Client: What surface does this binder cover on its target, the DUF2703 domain-containing protein from a Calditrichota bacterium?

The target sequence is: MNVELYYFEGCPSYIETEENLKMTLAELGLTEKYKMIEVSNSEDAIAKKFLGSPTIKINGIDLEHKDGNYVFGCRVYTIDGKMQGTPSIEFIKKNLKSFL

The starting 83-residue minibinder is: SEEEIKQLANMSFDELEEFFSQFWGDEFKELFEEAGGDLEKFAELLREMAEEVKEEGDDQNLYAFIQFMLQIVEEVLEYRRNQ

In silico complex, binder last:
């Protein structure tokens, strides 16, 4: 299982997202390492199919199975009806299980 | 998304500040407060800041973040105008 975290430094929510991803992998008993992949501009965002910072991909597939407008910017997650910039541990866990 | 813009369009100015603070920390809080509850003024301030950053030429991370905020603000304003 290939786990990647795509990010843009201008959107700081990737910092907490990385911690949440680490904790989720540990809770699921997955000792697999993840990779941090920086997106550097709008052209790079298109090439990497970046849906905004942060984006988690499992085997090259978006954690939410979304595909759409690739943007060099921030990503908004909606969790239990609340918009936020950071996917929670429970959100990552729930979505990651669909790949197992 | 359209659903997210609808939710944002129904927020008060204070609720929008709380939403945006998840992304920017405190450095844009003063700019948002300078707008004084007027989201169109905030958009104007963001456009001015984007032009200054663009003229200095090298901070594409800051420029992209400003464009992210401006896109949301403009979509909210457009949604409100069409109600």
């Amino acid at each position: 299982m290939n786990v990647e975290l795509y990010y843009f430094e201008g959107c700081p929510s990737y910092i907490e997202t990385e911690e949440n991803l680490k904790m989720t992998l540990a809770e699921l008993g997955l000792t697999e390492k993840y990779k941090m992949i920086e997106v550097s501009n709008s052209e790079d965002a298109i090439a990497k199919k970046f849906l905004g910072s942060p984006t988690i991909k499992i085997n090259g597939i978006d954690l939410e199975h979304k595909d759409g407008n690739y943007v060099f910017g921030c990503r908004v997650y909606t969790i239990d009806g609340k918009m936020q910039g950071t996917p929670s541990i429970e959100f990552i866990k729930k979505n990651l299980k669909s790949f197992l | 998304s359209e659903e997210e813009i609808k939710q944002l369009a129904n927020m008060s100015f204070d609720e929008l500040e709380e939403f945006f603070s998840q992304f920017w920390g405190d450095e844009f809080k003063e700019l948002f407060e300078e707008a004084g509850g007027d989201l169109e003024k905030f958009a104007e301030l963001l456009r001015e800041m984007a032009e200054e950053v663009k003229e200095e030429g090298d901070d594409q991370n800051l420029y992209a973040f400003i464009q992210f905020m401006l896109q949301i603000v403009e979509e909210v304003l457009e949604y409100r105008r069409n109600q």

Consultant: It covers a largely hydrophobic patch of loops and strand, including the target's F8, F72, C74, V76 and M83. Every structure and binding effect here is computed, not measured. Each step mutates the best binder so far, called the template, and is judged against it.

Client: Do F19→S, F23→W and A64→W make a better or a worse binder?

Consultant: A worse one, by prediction. F19 rests on the target's V76 and M83, F23 on its C74 and G85, and A64 on its F8 and F72. The variant cannot be placed reliably, but serine probably sacrifices hydrophobic contact while the tryptophans crowd the interface.

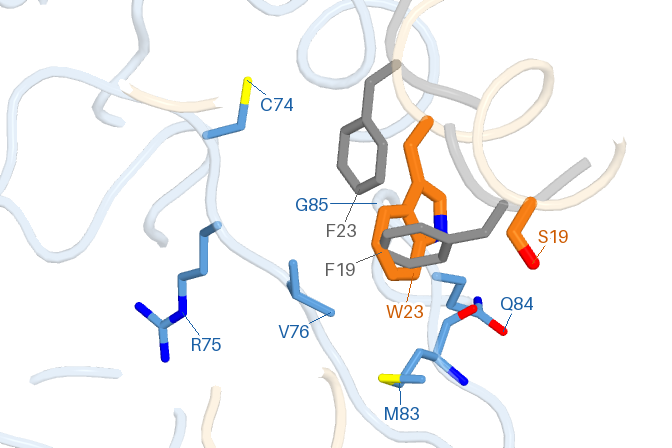
F23→W and F19→S overlaid on the template's pose near target C74, V76 and M83, with old side chains gray, new ones orange and target residues blue. Dashes in these pictures mark polar contacts in a single prediction; the text counts only contacts that most of the models share.

Client: What's the effect of Q7→H, Q22→L, Q60→R and N61→Q on binding?

Consultant: Negative, as modelled. In the template, Q7 touches target M83, N61 touches target F8, and Q22 hydrogen-bonds to the backbone of M83. Leucine's side chain cannot make that bond, a possible cost, though the new contacts are uncertain.

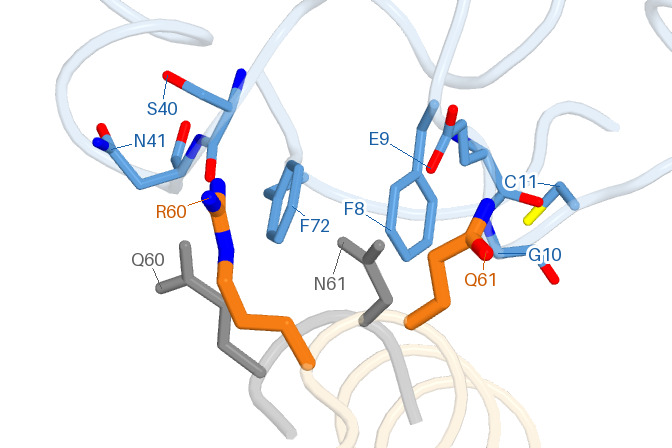
N61→Q and Q60→R overlaid on the template's pose near target F8, S40, N41 and F72.

Client: Are Q22→A, A64→M and F65→Q favourable?

Consultant: No, they are predicted to be unfavourable, and no clear binding arrangement emerges. Alanine removes Q22's hydrogen-bonding group, and glutamine replaces a ring lying against target C74. Methionine may be too large where A64 meets target F8 and F72.

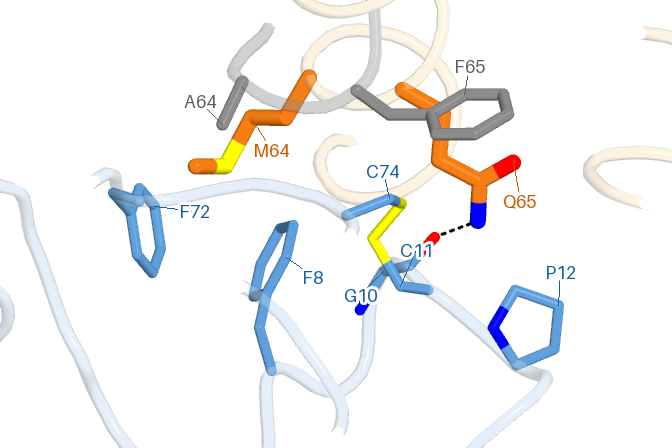
F65→Q and A64→M with target F8, F72 and C74.

Client: Would a variant with L8→A, Q22→E, Q60→R and F65→Y outcompete the template?

Consultant: No, it is expected to lose, so the starting design remains the template. Shortening L8 probably leaves target M83 less covered, and glutamate brings a charge to where Q22 meets the target's backbone. Without a dependable pose, both explanations are tentative.

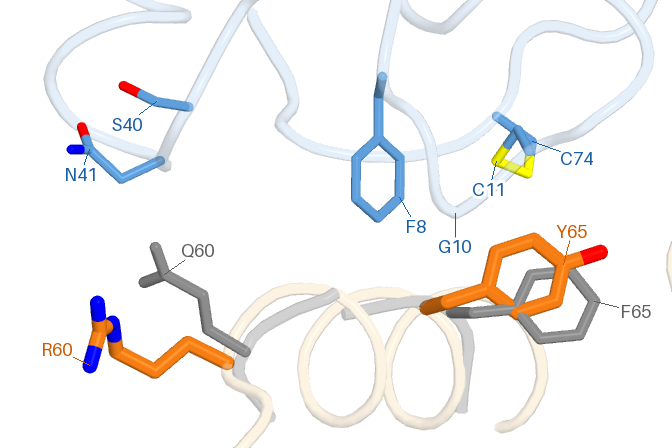
F65→Y and Q60→R overlaid on the template's pose near target F8, S40, N41 and C74.

Client: Do G25→T, N61→D and F65→N represent an improvement?

Consultant: Yes, a predicted improvement, and this becomes the template. Position 65 trades packing on target C74 for a hydrogen bond to the backbone of target G10, where glycine's lack of a side chain may ease an amide's approach. D61 keeps the contact with target F8, despite the like charge of target E9 nearby. Position 25 makes no lasting contact either way, and no single mutation can take the credit.

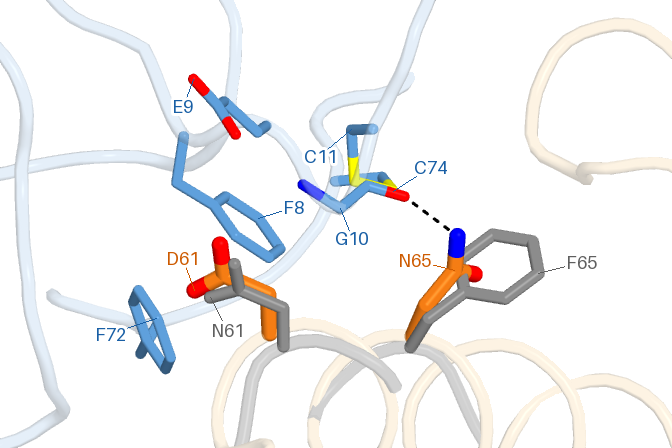
N61→D and F65→N with target F8, E9, G10 and C74.

Client: Do Q22→W, F23→H, D61→I and N65→L leave binding intact?

Consultant: No, they severely impair predicted binding. In this template, Q22 and N65 hydrogen-bond to the target's backbone at G85 and G10, respectively. The variant's placement is unresolved, but both bonds are probably lost, and histidine is a more polar partner than F23 for target C74 and V76.

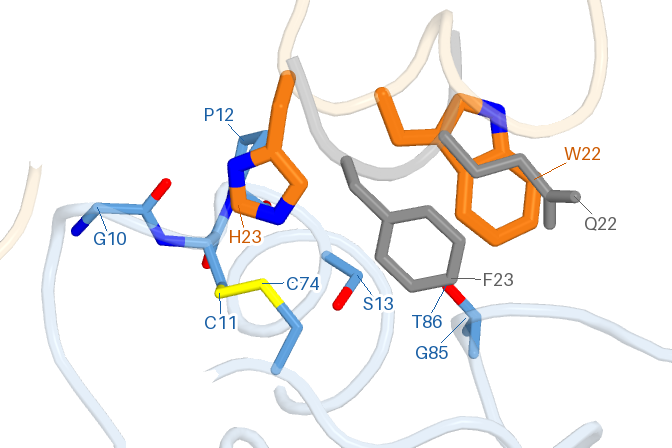
F23→H and Q22→W overlaid on the template's pose near target P12, C74 and G85.

Client: Is the binder better or worse with E4→D, F19→H and F68→N?

Consultant: Far worse in the prediction, with no trustworthy pose. F19 and F68 together cover target C74, V76 and M83, which polar replacements likely suit poorly. The shorter aspartate may also miss E4's hydrogen bond to target T78.

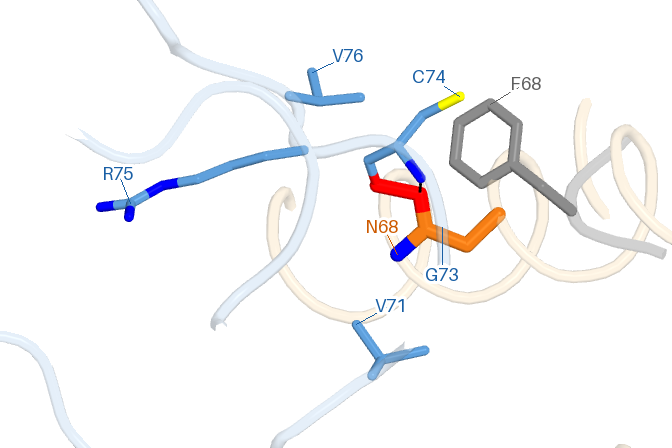
F68→N with target C74, R75 and V76.

Client: What effect do M11→L, F23→L and N65→S have?

Consultant: A strongly negative computed effect. M11 only grazes target M83, so the other two are likelier causes, although the new geometry is unclear. Leucine may not fill F23's space against target C74, V76 and G85, and serine may fall short of target G10.

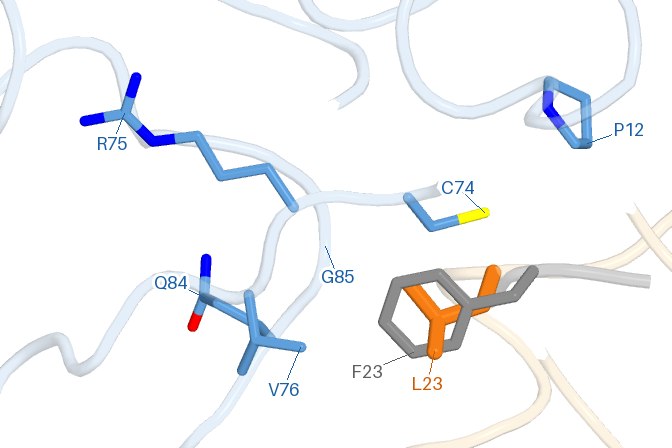
F23→L with target C74, V76 and G85.

Client: Are E4→Q, M69→H, E75→D and V76→I favourable changes to the binder?

Consultant: Yes, highly favourable as modelled, and all are carried forward. Q4, like E4, hydrogen-bonds to target T78 and lies against target M83. Binder positions 69, 75 and 76 have no stable target contact before or after, so the contacts don't explain this large gain.

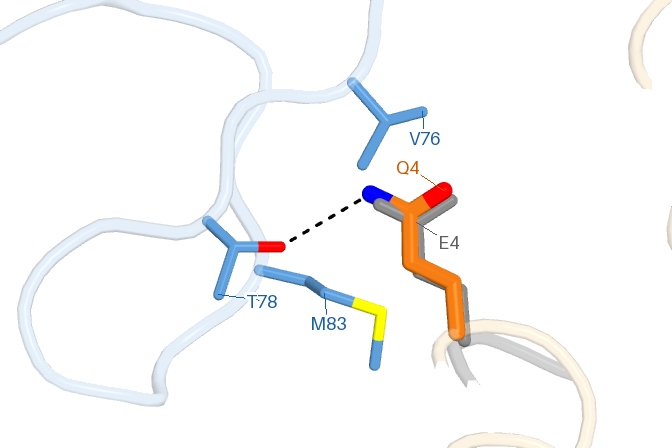
E4→Q with target V76, T78 and M83.

Client: Would Q22→T, Q60→L and A64→R let the binder outcompete the template?

Consultant: No, it is expected to lose badly, and its position on the target is uncertain. Threonine may not reach target G85 as Q22 does, while arginine puts bulk and charge where A64 meets two target phenylalanines. Q60 only brushes target S40, N41 and F72, so it may matter less.

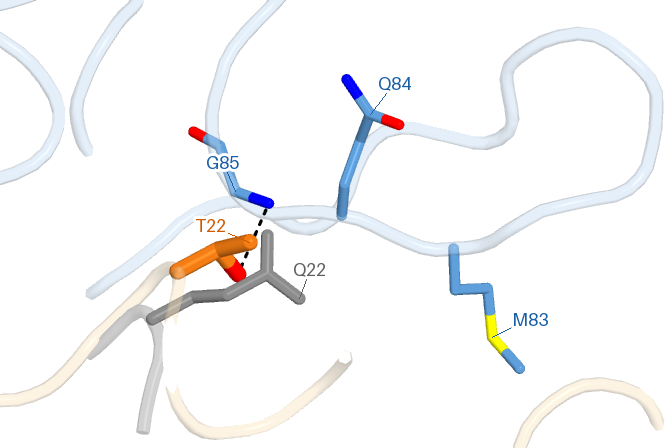
Q22→T with target M83, Q84 and G85.

Client: Is the variant with F28→V, F42→W and M49→E an improvement?

Consultant: Yes, by prediction, and it is the new template. These positions, in the binder's third and fourth helices, have no persistent target contact in either version. Elsewhere, F23 gains packing against target V76, while N65 loses packing against target G10 but keeps its hydrogen bond. The helices may settle differently, making the effect indirect.

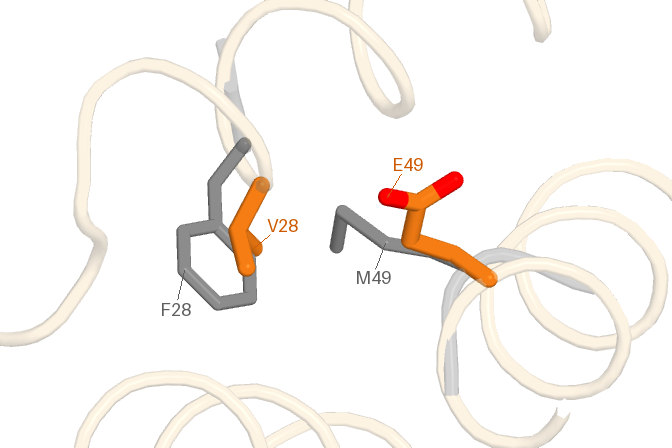
F28→V and M49→E, with no target residue close enough to draw.

Client: Does binding survive Q4→E, D61→N and N65→Q intact?

Consultant: No, modelled binding is impaired. E4 makes a hydrogen bond to target T78 that the current template lacks. N61 stays on target F8 and avoids D61's like-charge pairing with target E9 and E38, but loses contact with target G10. Q65 gives up the backbone bond to G10 and merely skims that loop. This suggests that holding the loop outweighs the apparent gains.

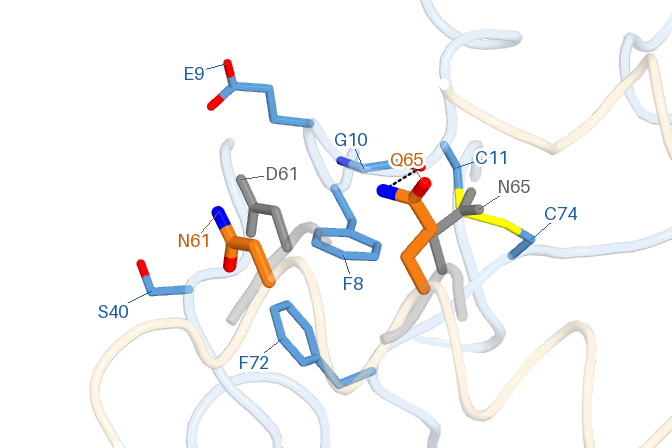
D61→N and N65→Q with target F8, E9 and G10.

Client: Do N10→K, F13→W and K29→E give a better or a worse binder?

Consultant: Neither; predicted binding stays comparable, and the template is kept. That fits their locations, since neither the old nor the new side chains steadily engage the target.

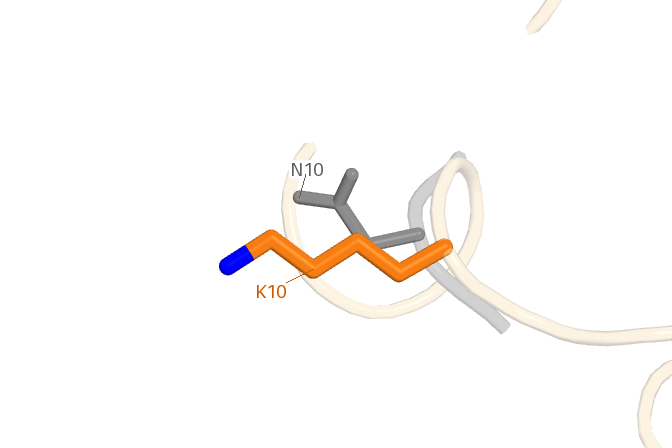
N10→K, with no target residue near enough to show.

Client: How do F23→Q, D61→R and F68→V affect binding?

Consultant: Very negatively, according to the prediction, which leaves the pose unsettled. Removing both rings likely uncovers target C74 and V76. Arginine could in principle complement target E9, but any such benefit fails to rescue this combination.

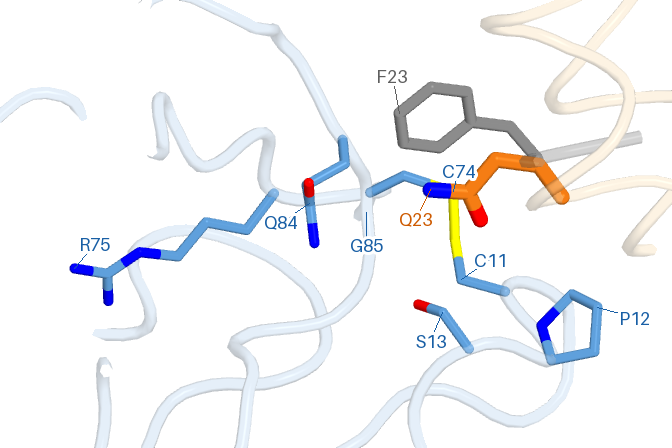
F23→Q with target P12, C74 and G85.

Client: Is the combination of Q4→R, Q7→Y, M11→W and F23→L favourable?

Consultant: No, it is computed to be very unfavourable, with no credible placement. The first three put larger side chains around target M83 and may crowd it. F23→L again removes the ring against target C74, V76 and G85, though its own cost isn't isolated.

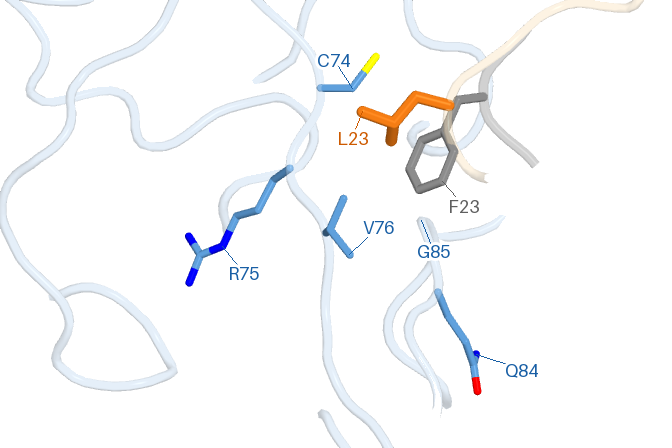
F23→L with target C74, V76, Q84 and G85.

Client: Would a variant with Q4→P, A50→L and Q71→N outcompete the template?

Consultant: Yes, the prediction suggests it would, and it becomes the template. Q4 rests against target M83, whereas P4 hardly reaches it, and binder positions 50 and 71 make no consistent contact before or after. Proline is often tolerated near a helix's start, but the contacts don't account for the gain.

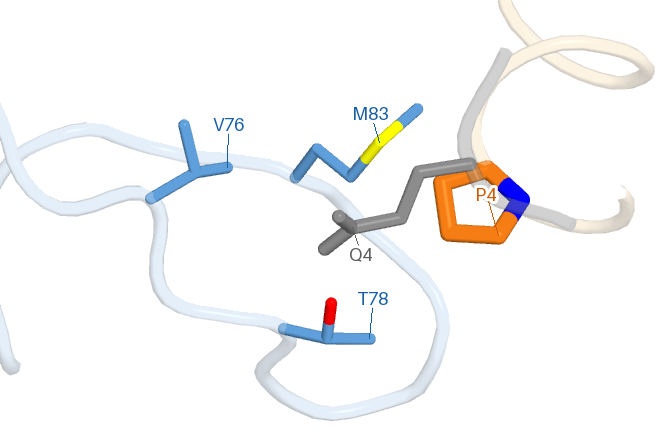
Q4→P with target V76, T78 and M83.

Client: Which design is best overall?

Consultant: That last variant, which is predicted to bind far better than the starting design and has a confidently modelled interface. Relative to the start, it carries E4→P, G25→T, F28→V, F42→W, M49→E, A50→L, N61→D, F65→N, M69→H, Q71→N, E75→D and V76→I.

Its sequence is: SEEPIKQLANMSFDELEEFFSQFWTDEVKELFEEAGGDLEKWAELLREELEEVKEEGDDQDLYANIQFHLNIVEDILEYRRNQ

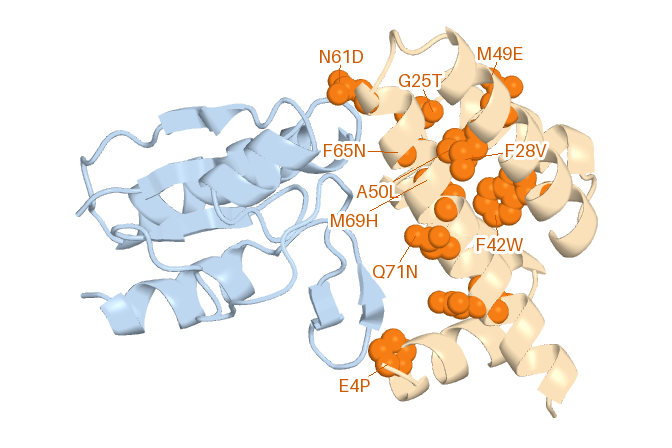
The final complex, with the target pale blue, the binder pale orange and side chains that differ from the start as orange spheres.

Client: What does this target want from a binder?

Consultant: The predictions favour an aromatic centre, with binder F19, F23 and F68 covering target C74, V76 and M83, and binder Q7 and L8 also against M83. Beside it they favour amides that reach the target's backbone: Q22 to G85, and N65 to G10. They also favour a small side chain at binder position 64, against target F8 and F72, and accept aspartate at 61 despite the nearby negative charge.

The mutations come in groups, so these preferences are inferences. They argue against shrinking the central phenylalanines or making them polar, enlarging A64, or replacing Q22 or N65. With those contacts in place, the predictions favour varying the rim and the positions away from the interface.